Student: The target is a Knr4/Smi1-like domain-containing protein from Enterobacterales: MTKIHDSKSMVSEQDIVNVENQLSIKLPDSYREFLKKYNGGYPQPDGFDFADGEDGSSVDKFLEVSDSKNEGLINYFNTYKERIPKNYIPIAKDPGGNLILIGINGEKAEVYFWDHENEADDGDVPGMQNMHLVALNLDDFINNLYEIEI

The starting design is a 65-residue minibinder: SIYRELFERYKNGEVSEEEADELLELAVEEGSRRLFYHIVKYYPDYKNYERFPEYKRRFFEKRAQ

What is the site like?

Tutor: It spans target strands and loops, with acidic residues such as Asp46 and Asp55, small ones at Gly56, Ser57 and Ser58, and nonpolar surfaces at Pro95, Ile148 and Ile150. All structures and outcomes here are computed, with no experiment behind them.

Student: The first step changes binder Arg34 to Tyr, Lys41 to Tyr and Phe60 to His. What happens?

Tutor: The starting design has no reliable placement on the target, so its contacts are unknown. Computed binding goes down. The variant cannot be placed either, leaving no structural explanation, and the changes are dropped.

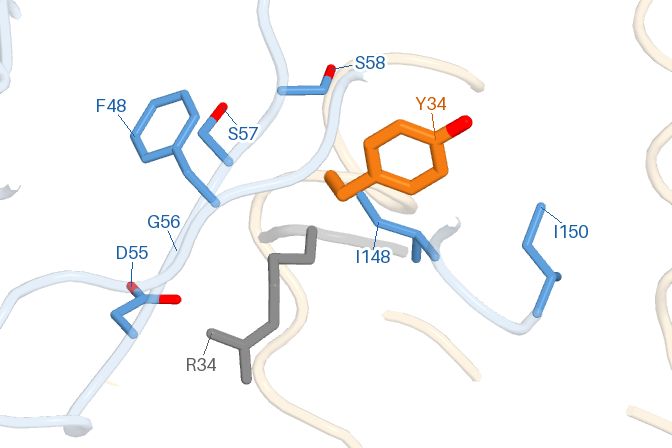
Arg34 to Tyr, with the old side chain gray, the new one orange, and target residues including Gly56 and Ser57 blue. Each close-up shows one of several predicted models, with close polar atoms joined by dashes; the discussion ignores those that don't recur across predictions.

Student: What about Leu26 to Phe, Phe60 to Leu and Arg63 to Leu?

Tutor: The modelled interface improves, making this the best design so far. The binder now has a credible placement, with its Leu60 against target Glu117, while Phe26 and Leu63 graze target Ile150 and Asp55. All three carry forward, though none can be credited alone.

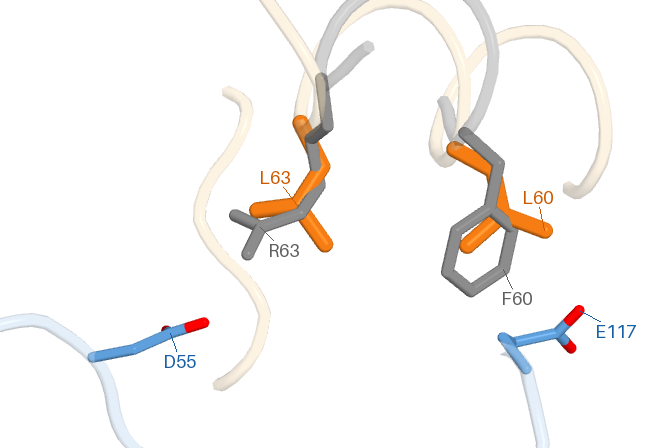
Phe60 to Leu and Arg63 to Leu, with target Asp55 and Glu117.

Student: And Arg33 to Pro, Tyr37 to Ser and Tyr42 to His?

Tutor: Arg33 forms salt bridges with target Asp55 and Asp115, Tyr37 rests on target Pro95 and Gly96, and Tyr42 brushes target Gln44. Computed binding goes down, and the placement becomes uncertain. Proline removes a useful charge and may distort the binder's third helix.

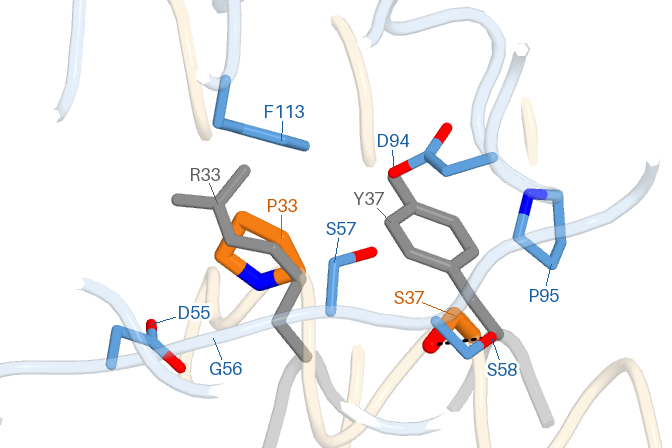
Arg33 to Pro and Tyr37 to Ser, with target Asp55, Pro95 and Phe113.

Student: How do Arg4 to Lys, Val40 to Leu and Tyr42 to His fare?

Tutor: Arg4 pairs with target Glu149, while Val40 and Tyr42 just reach target Pro95 and Gln44. Computed binding goes up, and all three changes are kept. Lys4 only grazes target Ile150 and the other two make no lasting contact, so the contacts don't explain the gain.

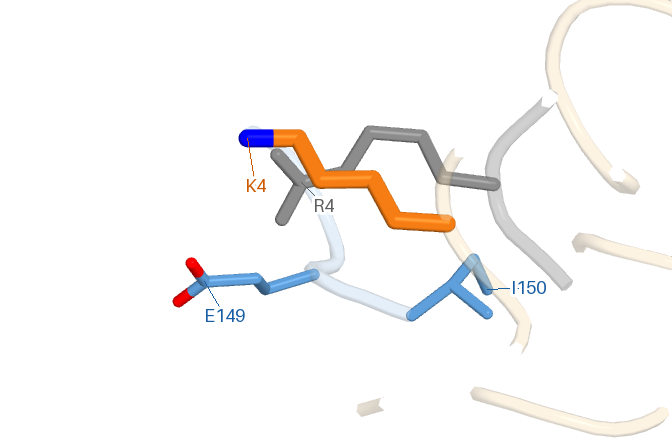
Arg4 to Lys, with target Glu149 and Ile150.

Student: What follows from His38 to Ser, Asp45 to Glu and Tyr46 to Phe?

Tutor: His38 hydrogen-bonds to target Asp46 and leans on target Ile148. Binder Tyr46 hydrogen-bonds to target Asp60, and Asp45 has no steady partner. The modelled interface deteriorates sharply, leaving no reliable placement. Losing both the histidine ring and the tyrosine hydroxyl may cost those hydrogen bonds.

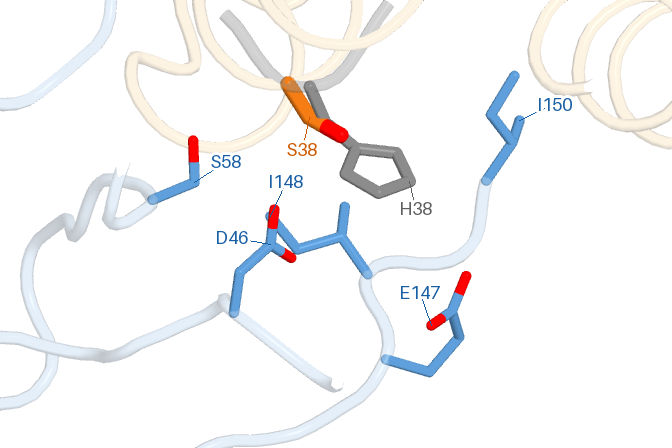
His38 to Ser, with target Asp46, Ser58 and Ile148.

Student: How about Tyr37 to Gln, His38 to Ser and Lys47 to Pro?

Tutor: Tyr37 covers target Asp94, Pro95 and Gly96, His38 spans target Asp46 and Ile148, and Lys47 sits near the like-charged target Lys93. Computed binding goes down. Gln37 keeps target Pro95 and bonds to the backbone of target Gly96, but Ser38 makes only glancing contact. Losing two rings seems to outweigh any relief from repulsion.

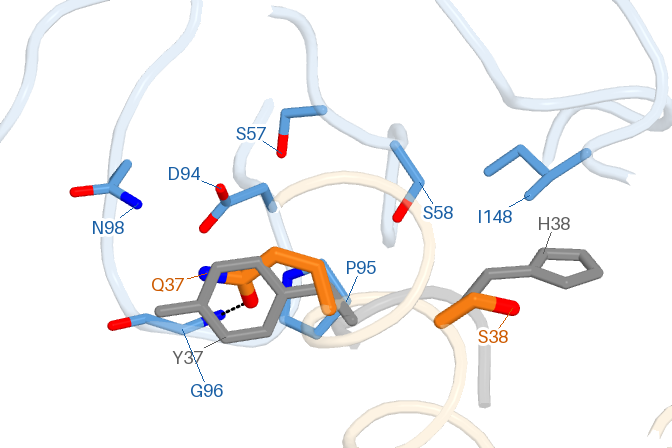
Tyr37 to Gln and His38 to Ser, with target Pro95, Gly96 and Ile148.

Student: And Phe7 to Lys, His38 to Gln and Ile39 to Val?

Tutor: Phe7 and Ile39 both press against target Ile150, and His38 bonds to target Asp46. The modelled interface deteriorates. Lys7 pairs with target Glu149, Gln38 bonds to target Ser58 instead, and Val39 loses contact. The new polar links may not repay the lost nonpolar packing.

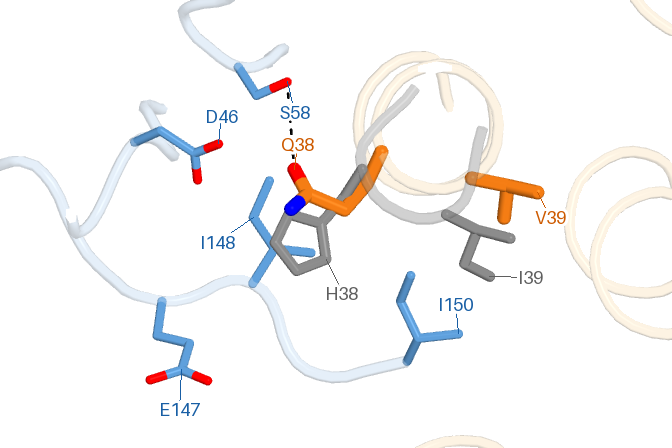
His38 to Gln and Ile39 to Val, with target Asp46, Ser58 and Ile150.

Student: What do Arg34 to Lys, Tyr37 to Ser and His38 to Ser do?

Tutor: Arg34 lies across target Gly56 and Ser57, with a salt bridge to target Asp49 and hydrogen bonds to target Tyr146 and the Asp55 backbone. The two rings sit as before. Computed binding goes down. Lys34 keeps most of arginine's contacts, while Ser37 leaves target Pro95 and Ser38 loses target Asp46, so the serines may be the costlier changes.

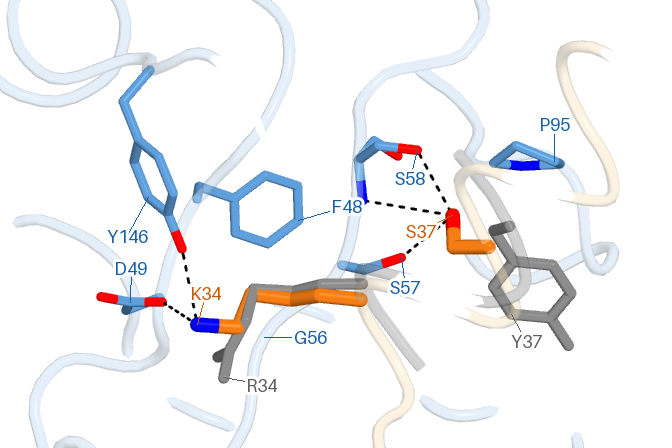
Arg34 to Lys and Tyr37 to Ser, with target Asp49, Ser57 and Pro95.

Student: What about Ser1 to Asp, Ile2 to Arg and Tyr37 to Ser?

Tutor: Ser1 hydrogen-bonds to the backbone of target Ile150, Ile2 has no steady partner, and Tyr37 covers target Pro95. Here the modelled interface deteriorates. Neither Asp1 nor Arg2 holds the target. Ser37 bonds to target Ser57 and Ser58, perhaps a poor exchange for a broad aromatic surface.

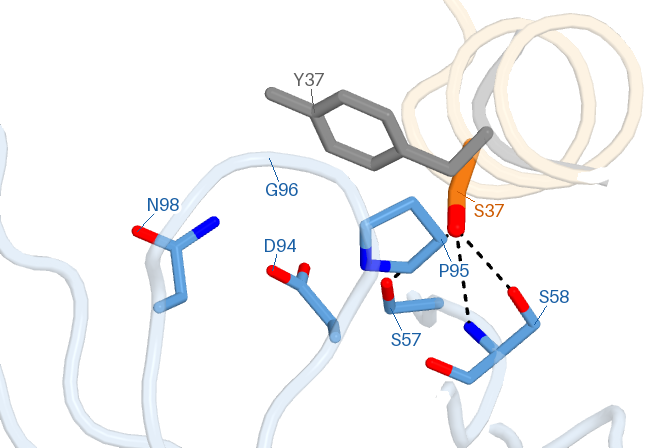
Tyr37 to Ser, with target Ser57, Ser58 and Pro95.

Student: And Lys41 to Glu alone?

Tutor: Lys41 forms a salt bridge with target Asp46, bonds to target Ser58 and the Val59 backbone, and lies against target Pro95. Computed binding goes down. Glu41 retains the packing but loses those polar links and puts negative charge beside target Asp46 and Asp60, which likely repel it.

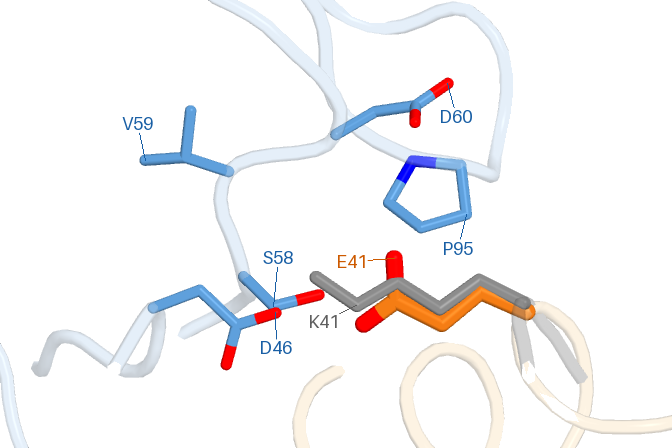
Lys41 to Glu, with target Asp46, Ser58 and Asp60.

Student: How do Lys4 to Phe, His38 to Leu and Lys41 to Tyr fare?

Tutor: Lys4 skims target Ile150, while His38 and Lys41 both engage target Asp46. Computed binding goes down steeply, and the binder has no dependable placement. Removing both partners of that aspartate is a plausible cause.

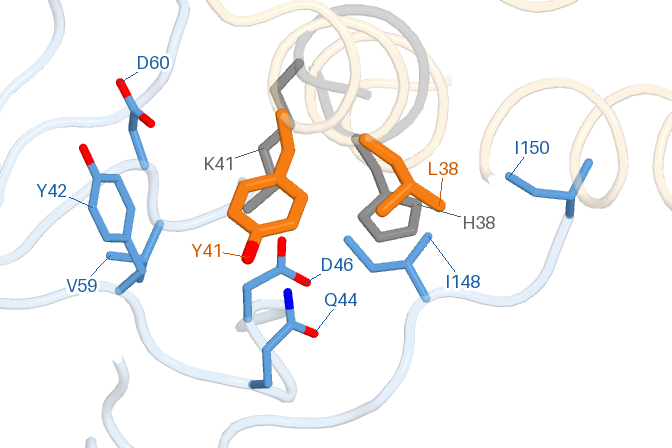
Lys41 to Tyr and His38 to Leu, overlaid on the earlier design's pose, with target Asp46, Asp60 and Ile148.

Student: What comes of Tyr37 to Ser, His38 to Ser and Tyr46 to Asn?

Tutor: Their partners include target Pro95, Asp46 and Asp60, respectively. The modelled interface deteriorates. Ser37 again bonds to target Ser57 and Ser58, and Ser38 touches target Ile148, but Asn46 finds no steady partner. The shorter side chains probably cannot span the same surface.

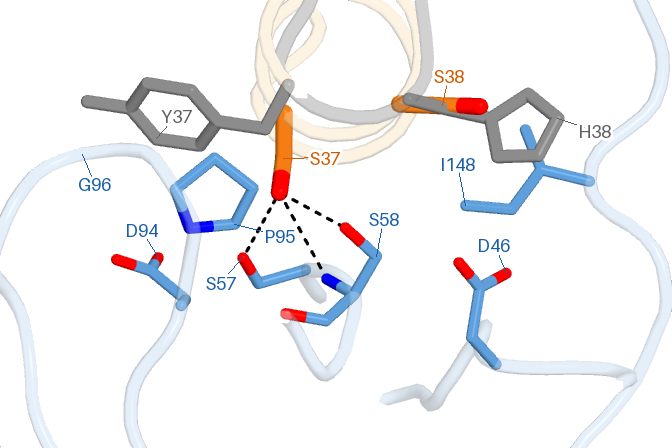
Tyr37 to Ser and His38 to Ser, with target Asp46, Ser57 and Ile148.

Student: And Ser1 to Ile, Arg34 to Asn and Leu60 to Lys?

Tutor: Ser1 holds the backbone of target Ile150, Arg34 reaches over target Gly56 and Ser57 to Asp49, and Leu60 rests on target Glu117. The modelled interface deteriorates greatly. With three contact points altered and no trustworthy placement, the cause stays unclear.

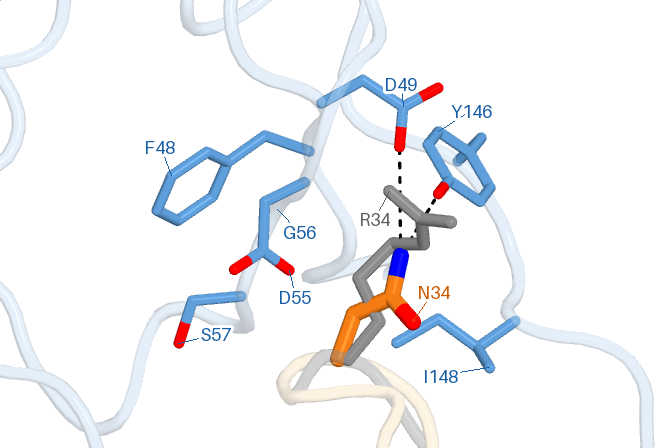
Arg34 to Asn, with target Asp49, Gly56 and Tyr146.

Student: What about Lys4 to Ala, Tyr37 to Thr and Leu60 to Tyr?

Tutor: Lys4 grazes target Ile150, Tyr37 covers target Asp94 through Gly96, and Leu60 meets target Glu117. Computed binding goes down by a large margin, and the placement is again uncertain. Threonine, short and less suited to helices, may replace the ring poorly, though its effect isn't isolated.

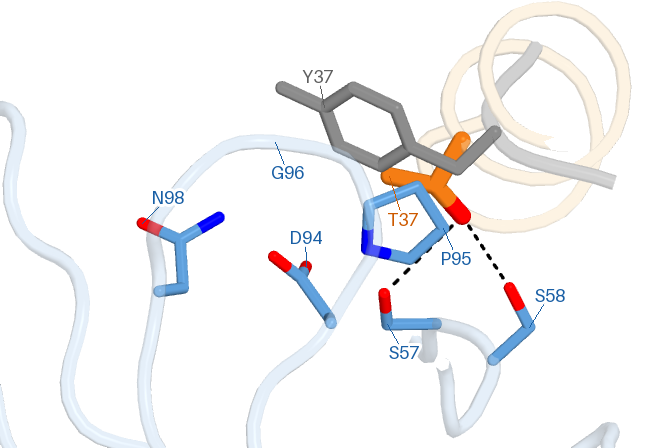
Tyr37 to Thr, with target Asp94, Pro95 and Gly96.

Student: And Arg34 to Ser alone?

Tutor: Arg34 has its salt bridge to target Asp49 and its hydrogen bonds to target Asp55 and Tyr146. Computed binding goes up greatly, giving a new best design so far. Ser34 gives up those links and nestles against target Ser57 and Ile148. Binder Arg33 gains a hydrogen bond to the backbone of target Gly56, and binder Lys56 now presses on target Gly96. The small side chain may let its neighbors settle better.

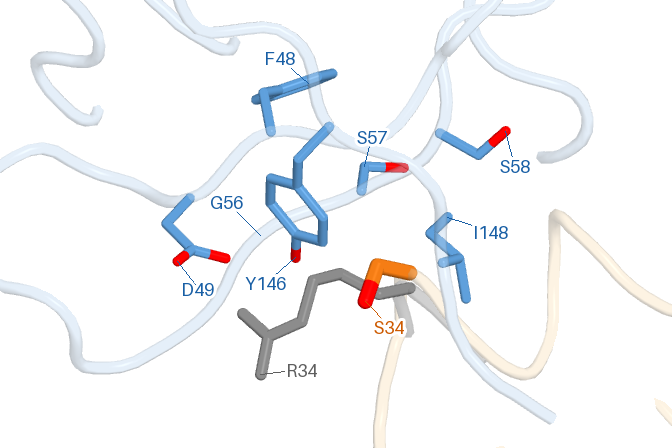
Arg34 to Ser, with target Asp49, Ser57 and Ile148.

Student: What happens with Ser34 to Arg, Tyr37 to Gln and Asp45 to Lys?

Tutor: Ser34 sits against target Ser57 and Ile148, Tyr37 covers target Asp94 through Gly96, and Asp45 has no steady partner. The modelled interface deteriorates sharply. Arg34 regains its links, Gln37 bonds to target Asp94 and Gly96, and Lys45 stays free, but binder Arg33, His38 and Lys41 lose hydrogen bonds. That fits the idea that arginine unsettles its neighbors, although Gln37 may contribute.

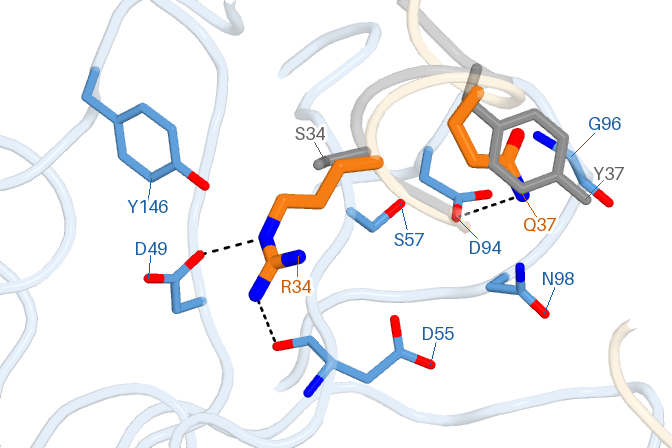
Ser34 to Arg and Tyr37 to Gln, with target Asp49, Asp94 and Gly96.

Student: Which design is best overall?

Tutor: The one carrying Arg4 to Lys, Leu26 to Phe, Arg34 to Ser, Val40 to Leu, Tyr42 to His, Phe60 to Leu and Arg63 to Leu. Its interface is confidently predicted, and its computed binding is far above the start's. Its sequence is: SIYKELFERYKNGEVSEEEADELLEFAVEEGSRSLFYHILKHYPDYKNYERFPEYKRRFLEKLAQ

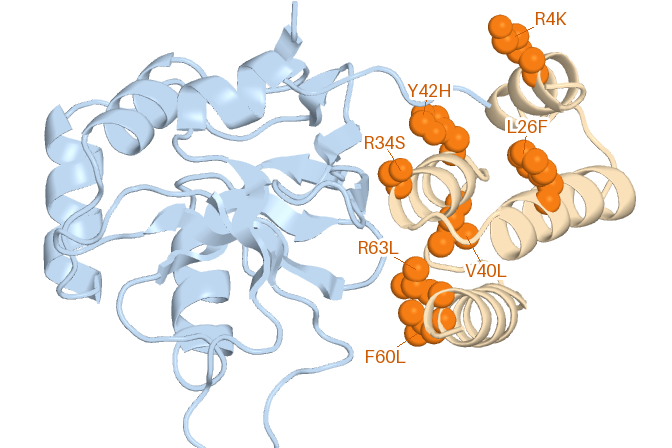
The whole final complex, with the target pale blue, the binder pale orange and side chains that differ from the start as orange spheres.

Student: So what does this target want from a binder?

Tutor: The predictions favor an interface carried by the binder's third helix. It needs positive side chains at 33, for target Asp55 and Asp115, and at 41, for target Asp46. Between them, the favored choices are a small serine at 34, tyrosine at 37 to cover target Pro95, and histidine at 38 to link target Asp46 and Ile148.

Around that helix, the binder's nonpolar Phe7, Leu35 and Ile39 gather on target Ile150, whose backbone bonds to binder Ser1. Binder Tyr46 bonds to target Asp60, and binder Lys56 and Leu60 meet target Glu117.

The predictions argue most directly against glutamate at 41 and arginine at 34, since single changes isolate both. Replacing the rings at 37, 38 or 46 also looks unfavorable, though always alongside other changes. As position 34 shows, a side chain rich in contacts can still hold back the modelled interface.